# Side-chain replacements in a minibinder against a Eubacteriales helix-turn-helix domain

The target was a helix-turn-helix domain from Eubacteriales.

Target sequence: MKLTEFGRFSRKLRIDNGELLKDMATKLDVTVSYLSAVEIGKRNIPEKWEEEIVRAYHLNLQEREDLKKAIIYSKKVFKINVENFEKEEKDLILMLARKVDNMDEKEKNNLKQILFK

Starting binder sequence: SYYEDLEDAAREALEDYPDADIDIEAFYDEKFEKYEIQVTLVEPGKKPRLLVVISSKPISEEEAYYAVEDILNNYPDDGENIIIYFINN

All structures and effects on binding were computed predictions, not measurements.

## Step 1. Positions 82 and 83

With leucine in place of Ile82 and glutamate in place of Ile83, predicted binding improved over the starting design. Both residues lay in binder strand 4, which paired with a target strand. Leu82 kept the backbone hydrogen bond to target Ile80 and exchanged contact with target Lys90 for the hydrophobic Ile93 and Leu94. Glu83 remained against target Lys79, offering a complementary charge but no salt bridge. Either replacement could have helped, and the variant became the reference for further changes.

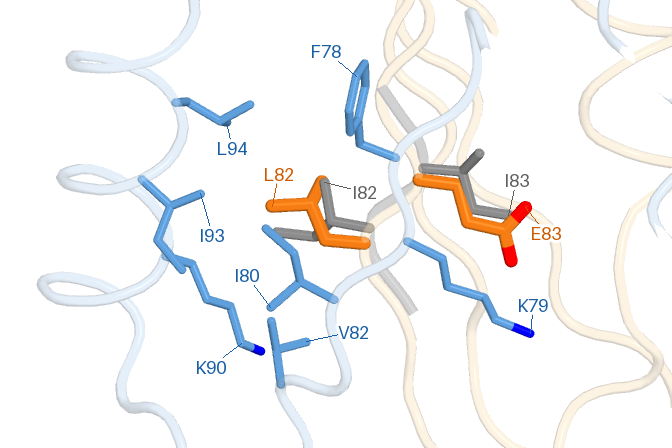
Leucine in place of Ile82 and glutamate in place of Ile83 near target Lys79, Ile93 and Leu94, with old side chains gray, new ones orange and target residues blue. Dashes in these pictures mark polar contacts in a single prediction; some don't hold up in repeat predictions, and the text doesn't count them.

## Step 2. Positions 74, 81 and 82

Carrying glutamate in place of Asn74, tyrosine in place of Asn81 and isoleucine in place of Leu82, the binder was improved in predicted binding. Glu74, in helix 2, gained a hydrogen bond to target Asn44 and contact with target Val77, despite lying near the like-charged target Glu47. In strand 4, Tyr81 lay against target Ile80 and Asn81, whereas asparagine had touched Lys79. Ile82 returned to target Lys90, so leucine was apparently not essential. The contributions could not be separated, and all three replacements entered the reference.

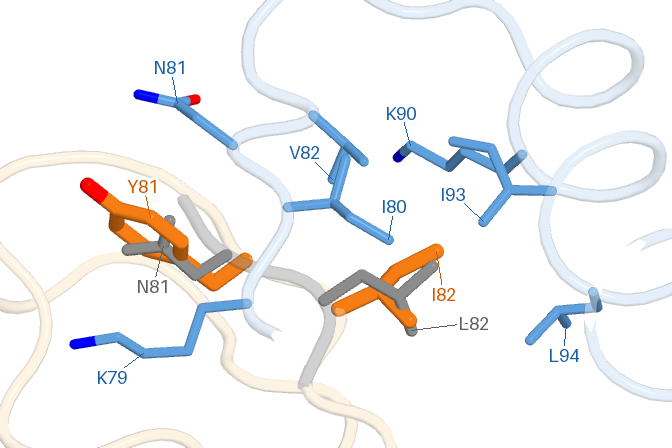
Isoleucine in place of Leu82 and tyrosine in place of Asn81, with target Ile80, Asn81, Val82 and Lys90.

## Step 3. Positions 29, 70 and 74

Here histidine in place of Asp29, lysine in place of Asp70 and aspartate in place of Glu74 lowered predicted binding. His29, in strand 1, touched target Arg98 without the former salt bridge. Helix 2 lost its hold on target Arg43, with Lys70 moving to target Tyr73 and Val77 and Asp74 pairing with target Lys79. Repulsion between the new lysine and Arg43 may have driven this shift. The reference was retained.

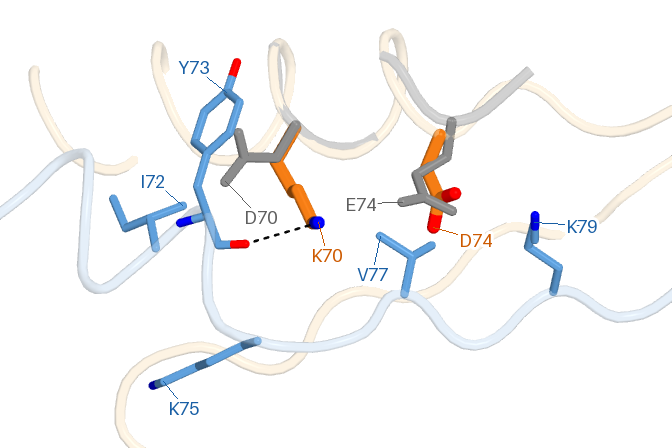
Lysine in place of Asp70 and aspartate in place of Glu74 near target Tyr73, Val77 and Lys79, with the old binder laid onto the new pose.

## Step 4. Position 47

Glutamate in place of Lys47 was computed to be neutral for binding. This loop residue lost its salt bridge to target Glu83, while binder Glu74 gained one to target Lys75. The loop's ion pair may have been dispensable or compensated for, and the replacement was not kept.

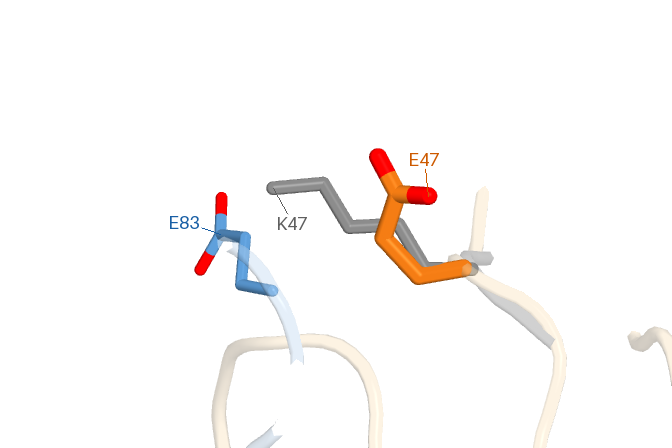
Glutamate in place of Lys47, with target Glu83.

## Step 5. Positions 32, 74 and 82

Following introduction of tyrosine in place of Phe32, asparagine in place of Glu74 and aspartate in place of Ile82, the binder was predicted to bind far more weakly. It could not be placed reliably on the target, leaving its contacts unknown. In the reference, which was retained, loop residue Phe32 rested on target Met95, Arg98 and Lys99, and Ile82 on target Val82 and Lys90. Introducing a charge into the packed site at position 82 was a plausible but unisolated cause.

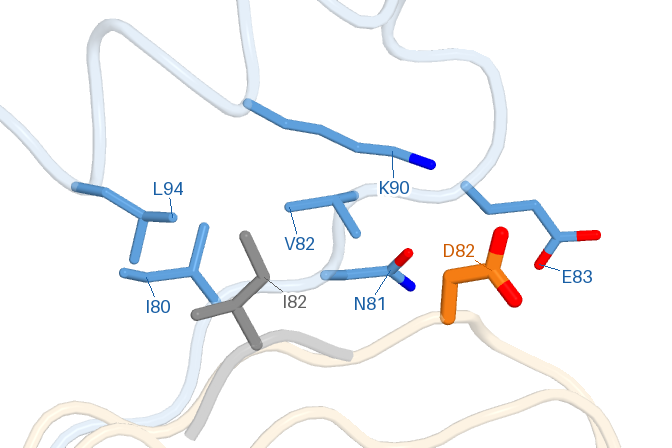
Aspartate in place of Ile82 near target Ile80, Val82 and Lys90, with the variant laid onto the reference pose.

## Step 6. Positions 54 and 83

The variant with threonine in place of Ile54 and histidine in place of Glu83 was modelled as roughly equivalent to the reference and was not adopted. Thr54, in strand 3, lost the contact with target Ala97, while His83 stayed against target Lys79. Binder Leu50 gained contact with target Leu94, and binder Asp29 lost its salt bridge, so small changes may have cancelled.

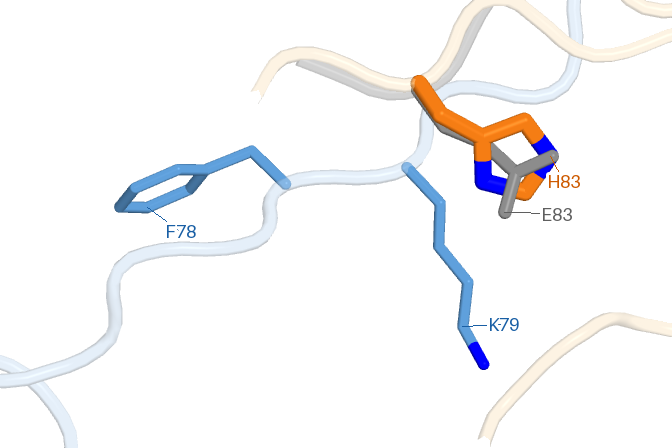
Histidine in place of Glu83, with target Phe78 and Lys79.

## Step 7. Positions 54, 74 and 83

With leucine in place of Ile54, asparagine in place of Glu74 and tyrosine in place of Glu83, predicted binding persisted essentially unchanged. Leu54 reached target Arg98 as well as Ala97, Asn74 lacked the hydrogen bond to target Asn44, and Tyr83 kept the contact with target Lys79. Asparagine was thus tolerated in this combination, which argued against its being the main cause in step 5. The reference stood.

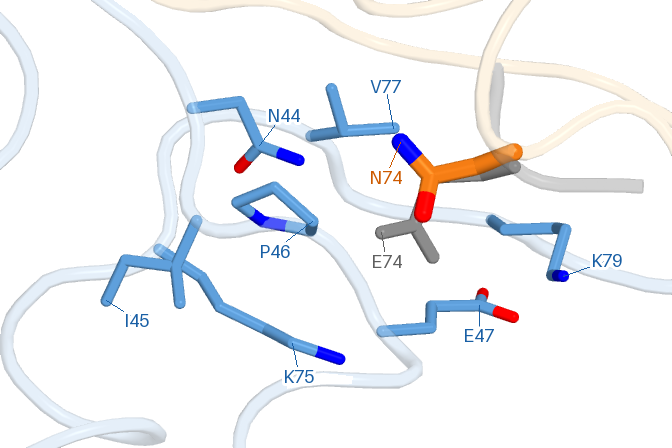
Asparagine in place of Glu74, with target Asn44, Glu47, Val77 and Lys79.

## Step 8. Positions 29 and 38

Carrying threonine in place of Asp29 and histidine in place of Gln38, the binder was about unchanged in predicted binding. Thr29 gave up the salt bridge to target Arg98, and position 38, in strand 2, only grazed the target with either residue. Binder Glu36 still paired with Arg98, perhaps making Asp29 redundant. Neither replacement was kept.

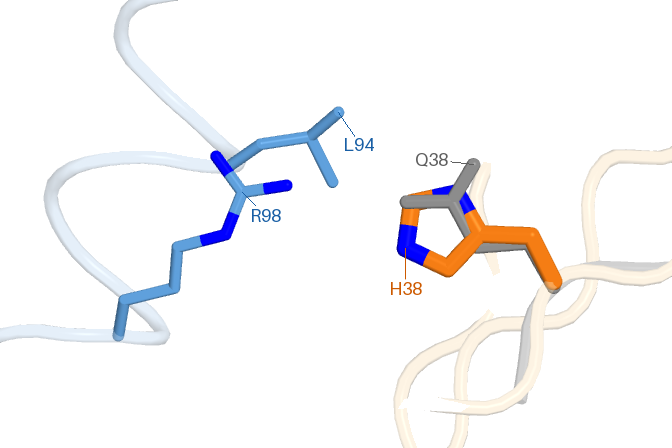
Histidine in place of Gln38, with target Leu94 and Arg98.

## Step 9. Positions 69, 74 and 85

Here lysine in place of Glu69, isoleucine in place of Glu74 and alanine in place of Tyr85 lowered computed binding. In helix 2, Lys69 lost the salt bridge to target Arg43, and Ile74 lost the hydrogen bond to target Asn44. In strand 4, Ala85 scarcely reached target Lys76 and Val77, against which tyrosine had packed while bonding to the backbone of target Lys42. Any of these losses could have contributed, and the variant was set aside.

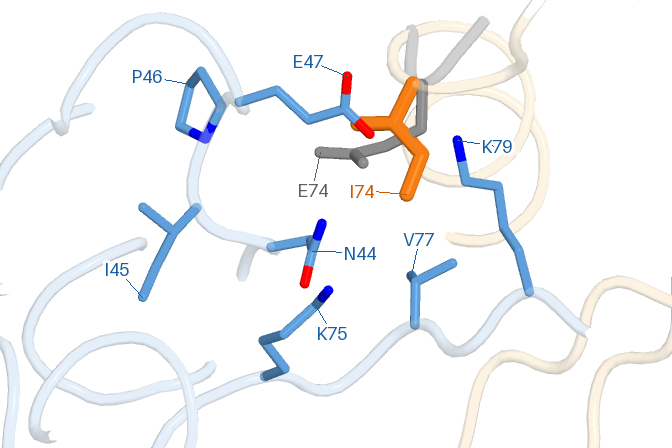
Isoleucine in place of Glu74, with target Asn44, Val77 and Lys79.

## Step 10. Positions 74, 79 and 83

Asparagine in place of Glu74, isoleucine in place of Gly79 and methionine in place of Glu83 were together predicted to be strongly destabilizing for binding and were not kept. Asn74 touched target Pro46 instead of Asn44, Glu47 and Val77, Ile79 leaned on target Glu83, and Met83 stayed against target Lys79. These contacts did not explain so large a loss. The loop before strand 4 may have needed glycine's backbone freedom.

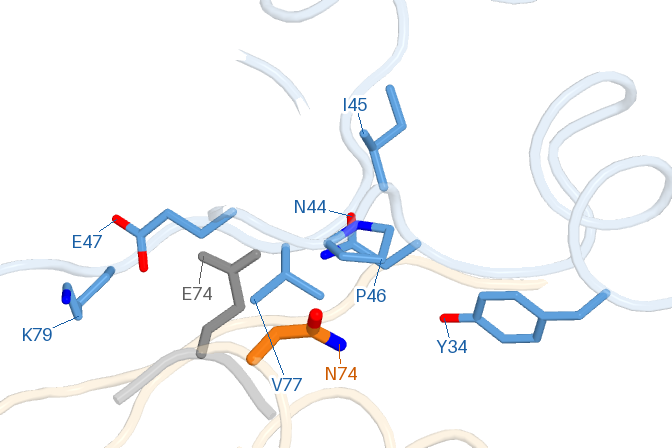
Asparagine in place of Glu74, with target Asn44, Pro46 and Glu47.

## Step 11. Positions 54, 81 and 85

After receiving asparagine in place of Ile54, glutamate in place of Tyr81 and proline in place of Tyr85, the binder was expected to bind far more weakly. No dependable arrangement of the complex emerged, and the reference remained. Both tyrosines had lain against the target strand, and Ile54 against target Ala97. Beyond the loss of this packing, proline, which lacks an amide hydrogen and restricts the backbone, may have distorted strand 4.

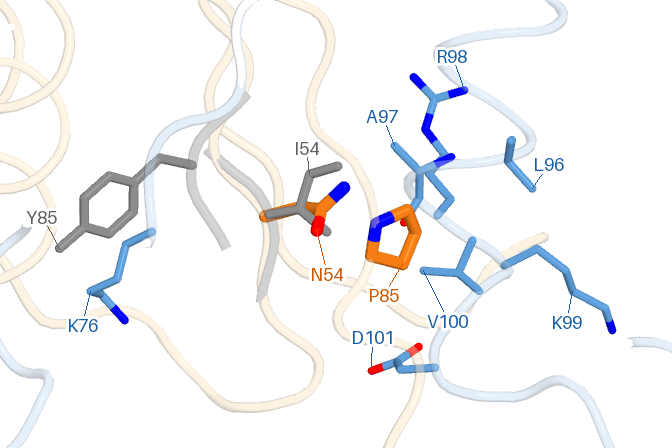
Proline in place of Tyr85 and asparagine in place of Ile54 near target Lys76, Ala97 and Arg98, with the variant laid onto the reference pose.

## Step 12. Positions 34 and 66

The variant with tryptophan in place of Lys34 and aspartate in place of Tyr66 was modelled as a much weaker binder than the reference and was dropped. Trp34, in strand 2, still touched target Arg98 but lost the salt bridge to target Asp101. Asp66, in helix 2, added a salt bridge to target Arg43, which tyrosine had only packed against. Binder Phe86 also lost its backbone pairing with target Lys76, and binder Asp29 and Glu36 loosened their hold on Arg98, suggesting a wider disturbance that the new ion pair could not offset.

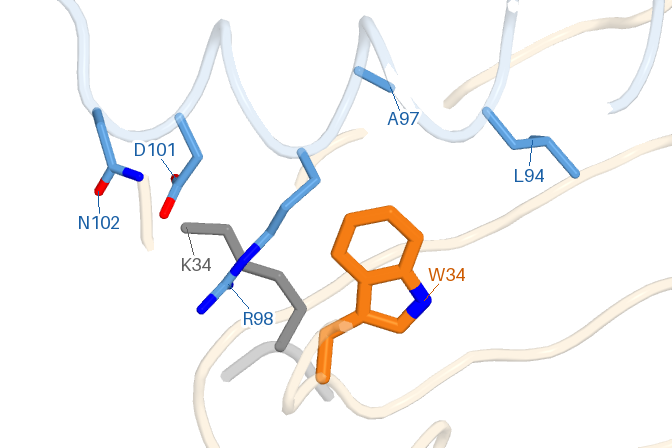
Tryptophan in place of Lys34, with target Arg98 and Asp101.

## Step 13. Positions 80 and 86

With asparagine in place of Glu80 and isoleucine in place of Phe86, predicted binding deteriorated. Loop residue Asn80 lost the salt bridge to target Lys90 and the backbone hydrogen bond to target Glu83. Ile86 lost phenylalanine's close packing against target Phe78 and Ala97 and its backbone bonding to target Lys76. The pairing seemed to weaken at both ends of strand 4, and neither replacement was kept.

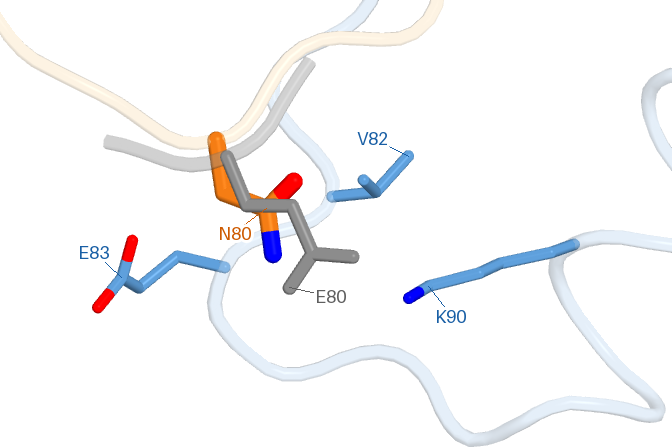
Asparagine in place of Glu80, with target Val82, Glu83 and Lys90.

## Step 14. Position 83

Carrying phenylalanine in place of Glu83, the binder was improved in predicted binding and became the reference. Both residues lay against target Lys79, whose hydrogen bond with the binder shifted from Tyr75 to Glu74, while Glu74 lost its bond to target Asn44. The ring may have covered the lysine's aliphatic stem better. Histidine, tyrosine and methionine had touched the same lysine without a gain, but accompanying replacements obscured their effects.

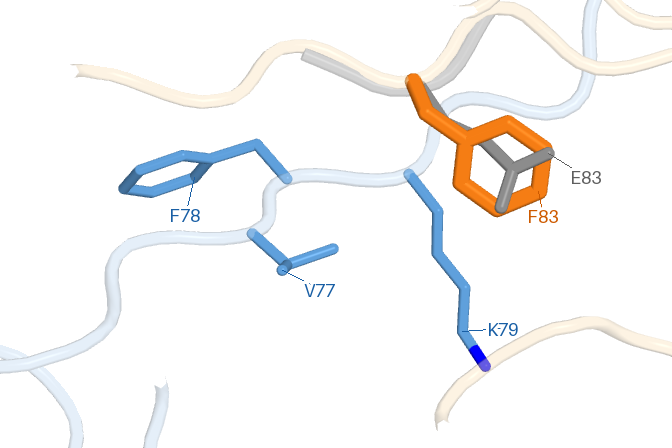
Phenylalanine in place of Glu83, with target Val77, Phe78 and Lys79.

## Step 15. Position 87

Here glutamine in place of Ile87 lowered predicted binding and was not retained. In the loop after strand 4, both residues only brushed target Lys76, so the contacts did not explain the result.

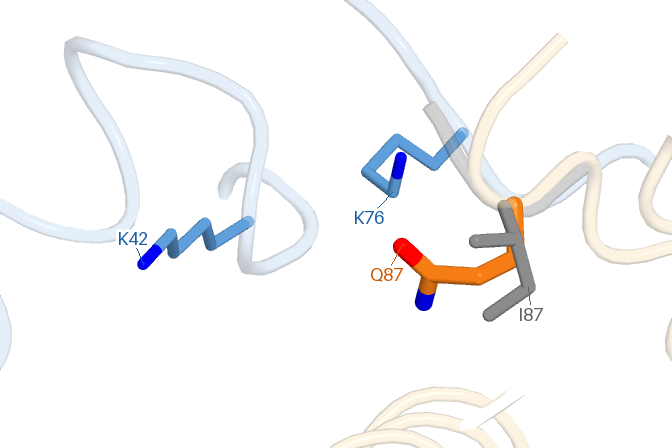
Glutamine in place of Ile87, with target Lys42 and Lys76.

## Step 16. Position 70

Glutamate in place of Asp70 was computed to be destabilizing for binding and was not adopted. Glu70 preserved the salt bridge to target Arg43 and the hydrogen bond to the backbone of target Asn44. Nearby, binder Glu74 traded its bond to the backbone of target Glu47 for bonds to target Asn44 and Lys75. The longer side chain may have nudged helix 2, although the contacts gave no clear cause.

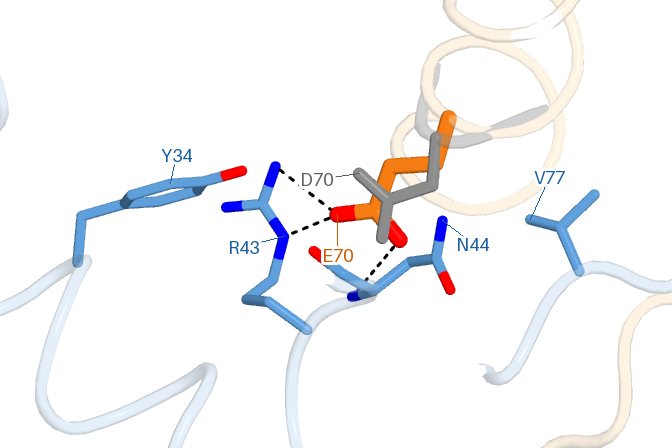
Glutamate in place of Asp70, with target Tyr34, Arg43, Asn44 and Val77.

## Final design and target preferences

The best design came from step 14 and was predicted to bind far better than the start, with a confidently modelled interface. It carried glutamate in place of Asn74, tyrosine in place of Asn81 and phenylalanine in place of Ile83.

Final binder sequence: SYYEDLEDAAREALEDYPDADIDIEAFYDEKFEKYEIQVTLVEPGKKPRLLVVISSKPISEEEAYYAVEDILNEYPDDGEYIFIYFINN

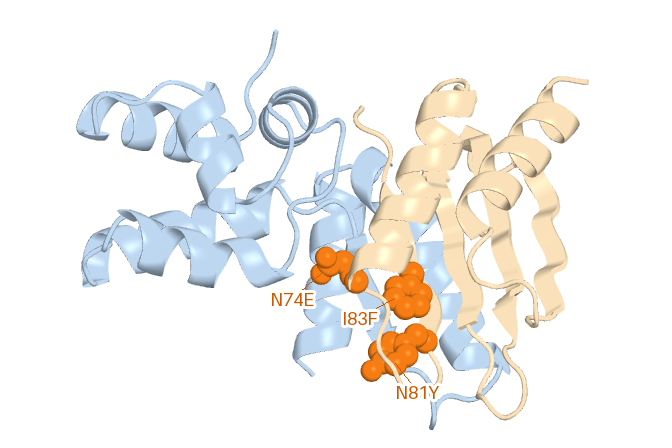
The final complex, with the target pale blue, the binder pale orange and side chains differing from the start as orange spheres.

The predictions favored a binder strand paired through the backbones of residues 80, 82, 84 and 86 with target Val82, Ile80, Phe78 and Lys76. Hydrophobic binder residues Ile82, Ile84 and Phe86 faced target Val82, Ala97 and Phe78, while aromatic Tyr81, Phe83 and Tyr85 covered the target strand. Only the benefit of Phe83, relative to glutamate, was isolated.

Around this strand, they favored complementary charges: binder Glu69 and Asp70 at target Arg43, binder Glu80 at target Lys90, binder Glu36 at target Arg98 and binder Lys34 at target Asp101. Binder Phe32 and Tyr66 added aromatic packing, whereas positions 29, 38, 47, 54 and 74 tolerated some variation.

Glutamate at binder position 70 and glutamine at 87 were individually disfavored. On evidence from combined replacements only, the predictions also argued against a charge at 82, proline at 85, lysine at 69 or 70, bulky residues at 34 or 79, and removal of the interface's aromatic rings.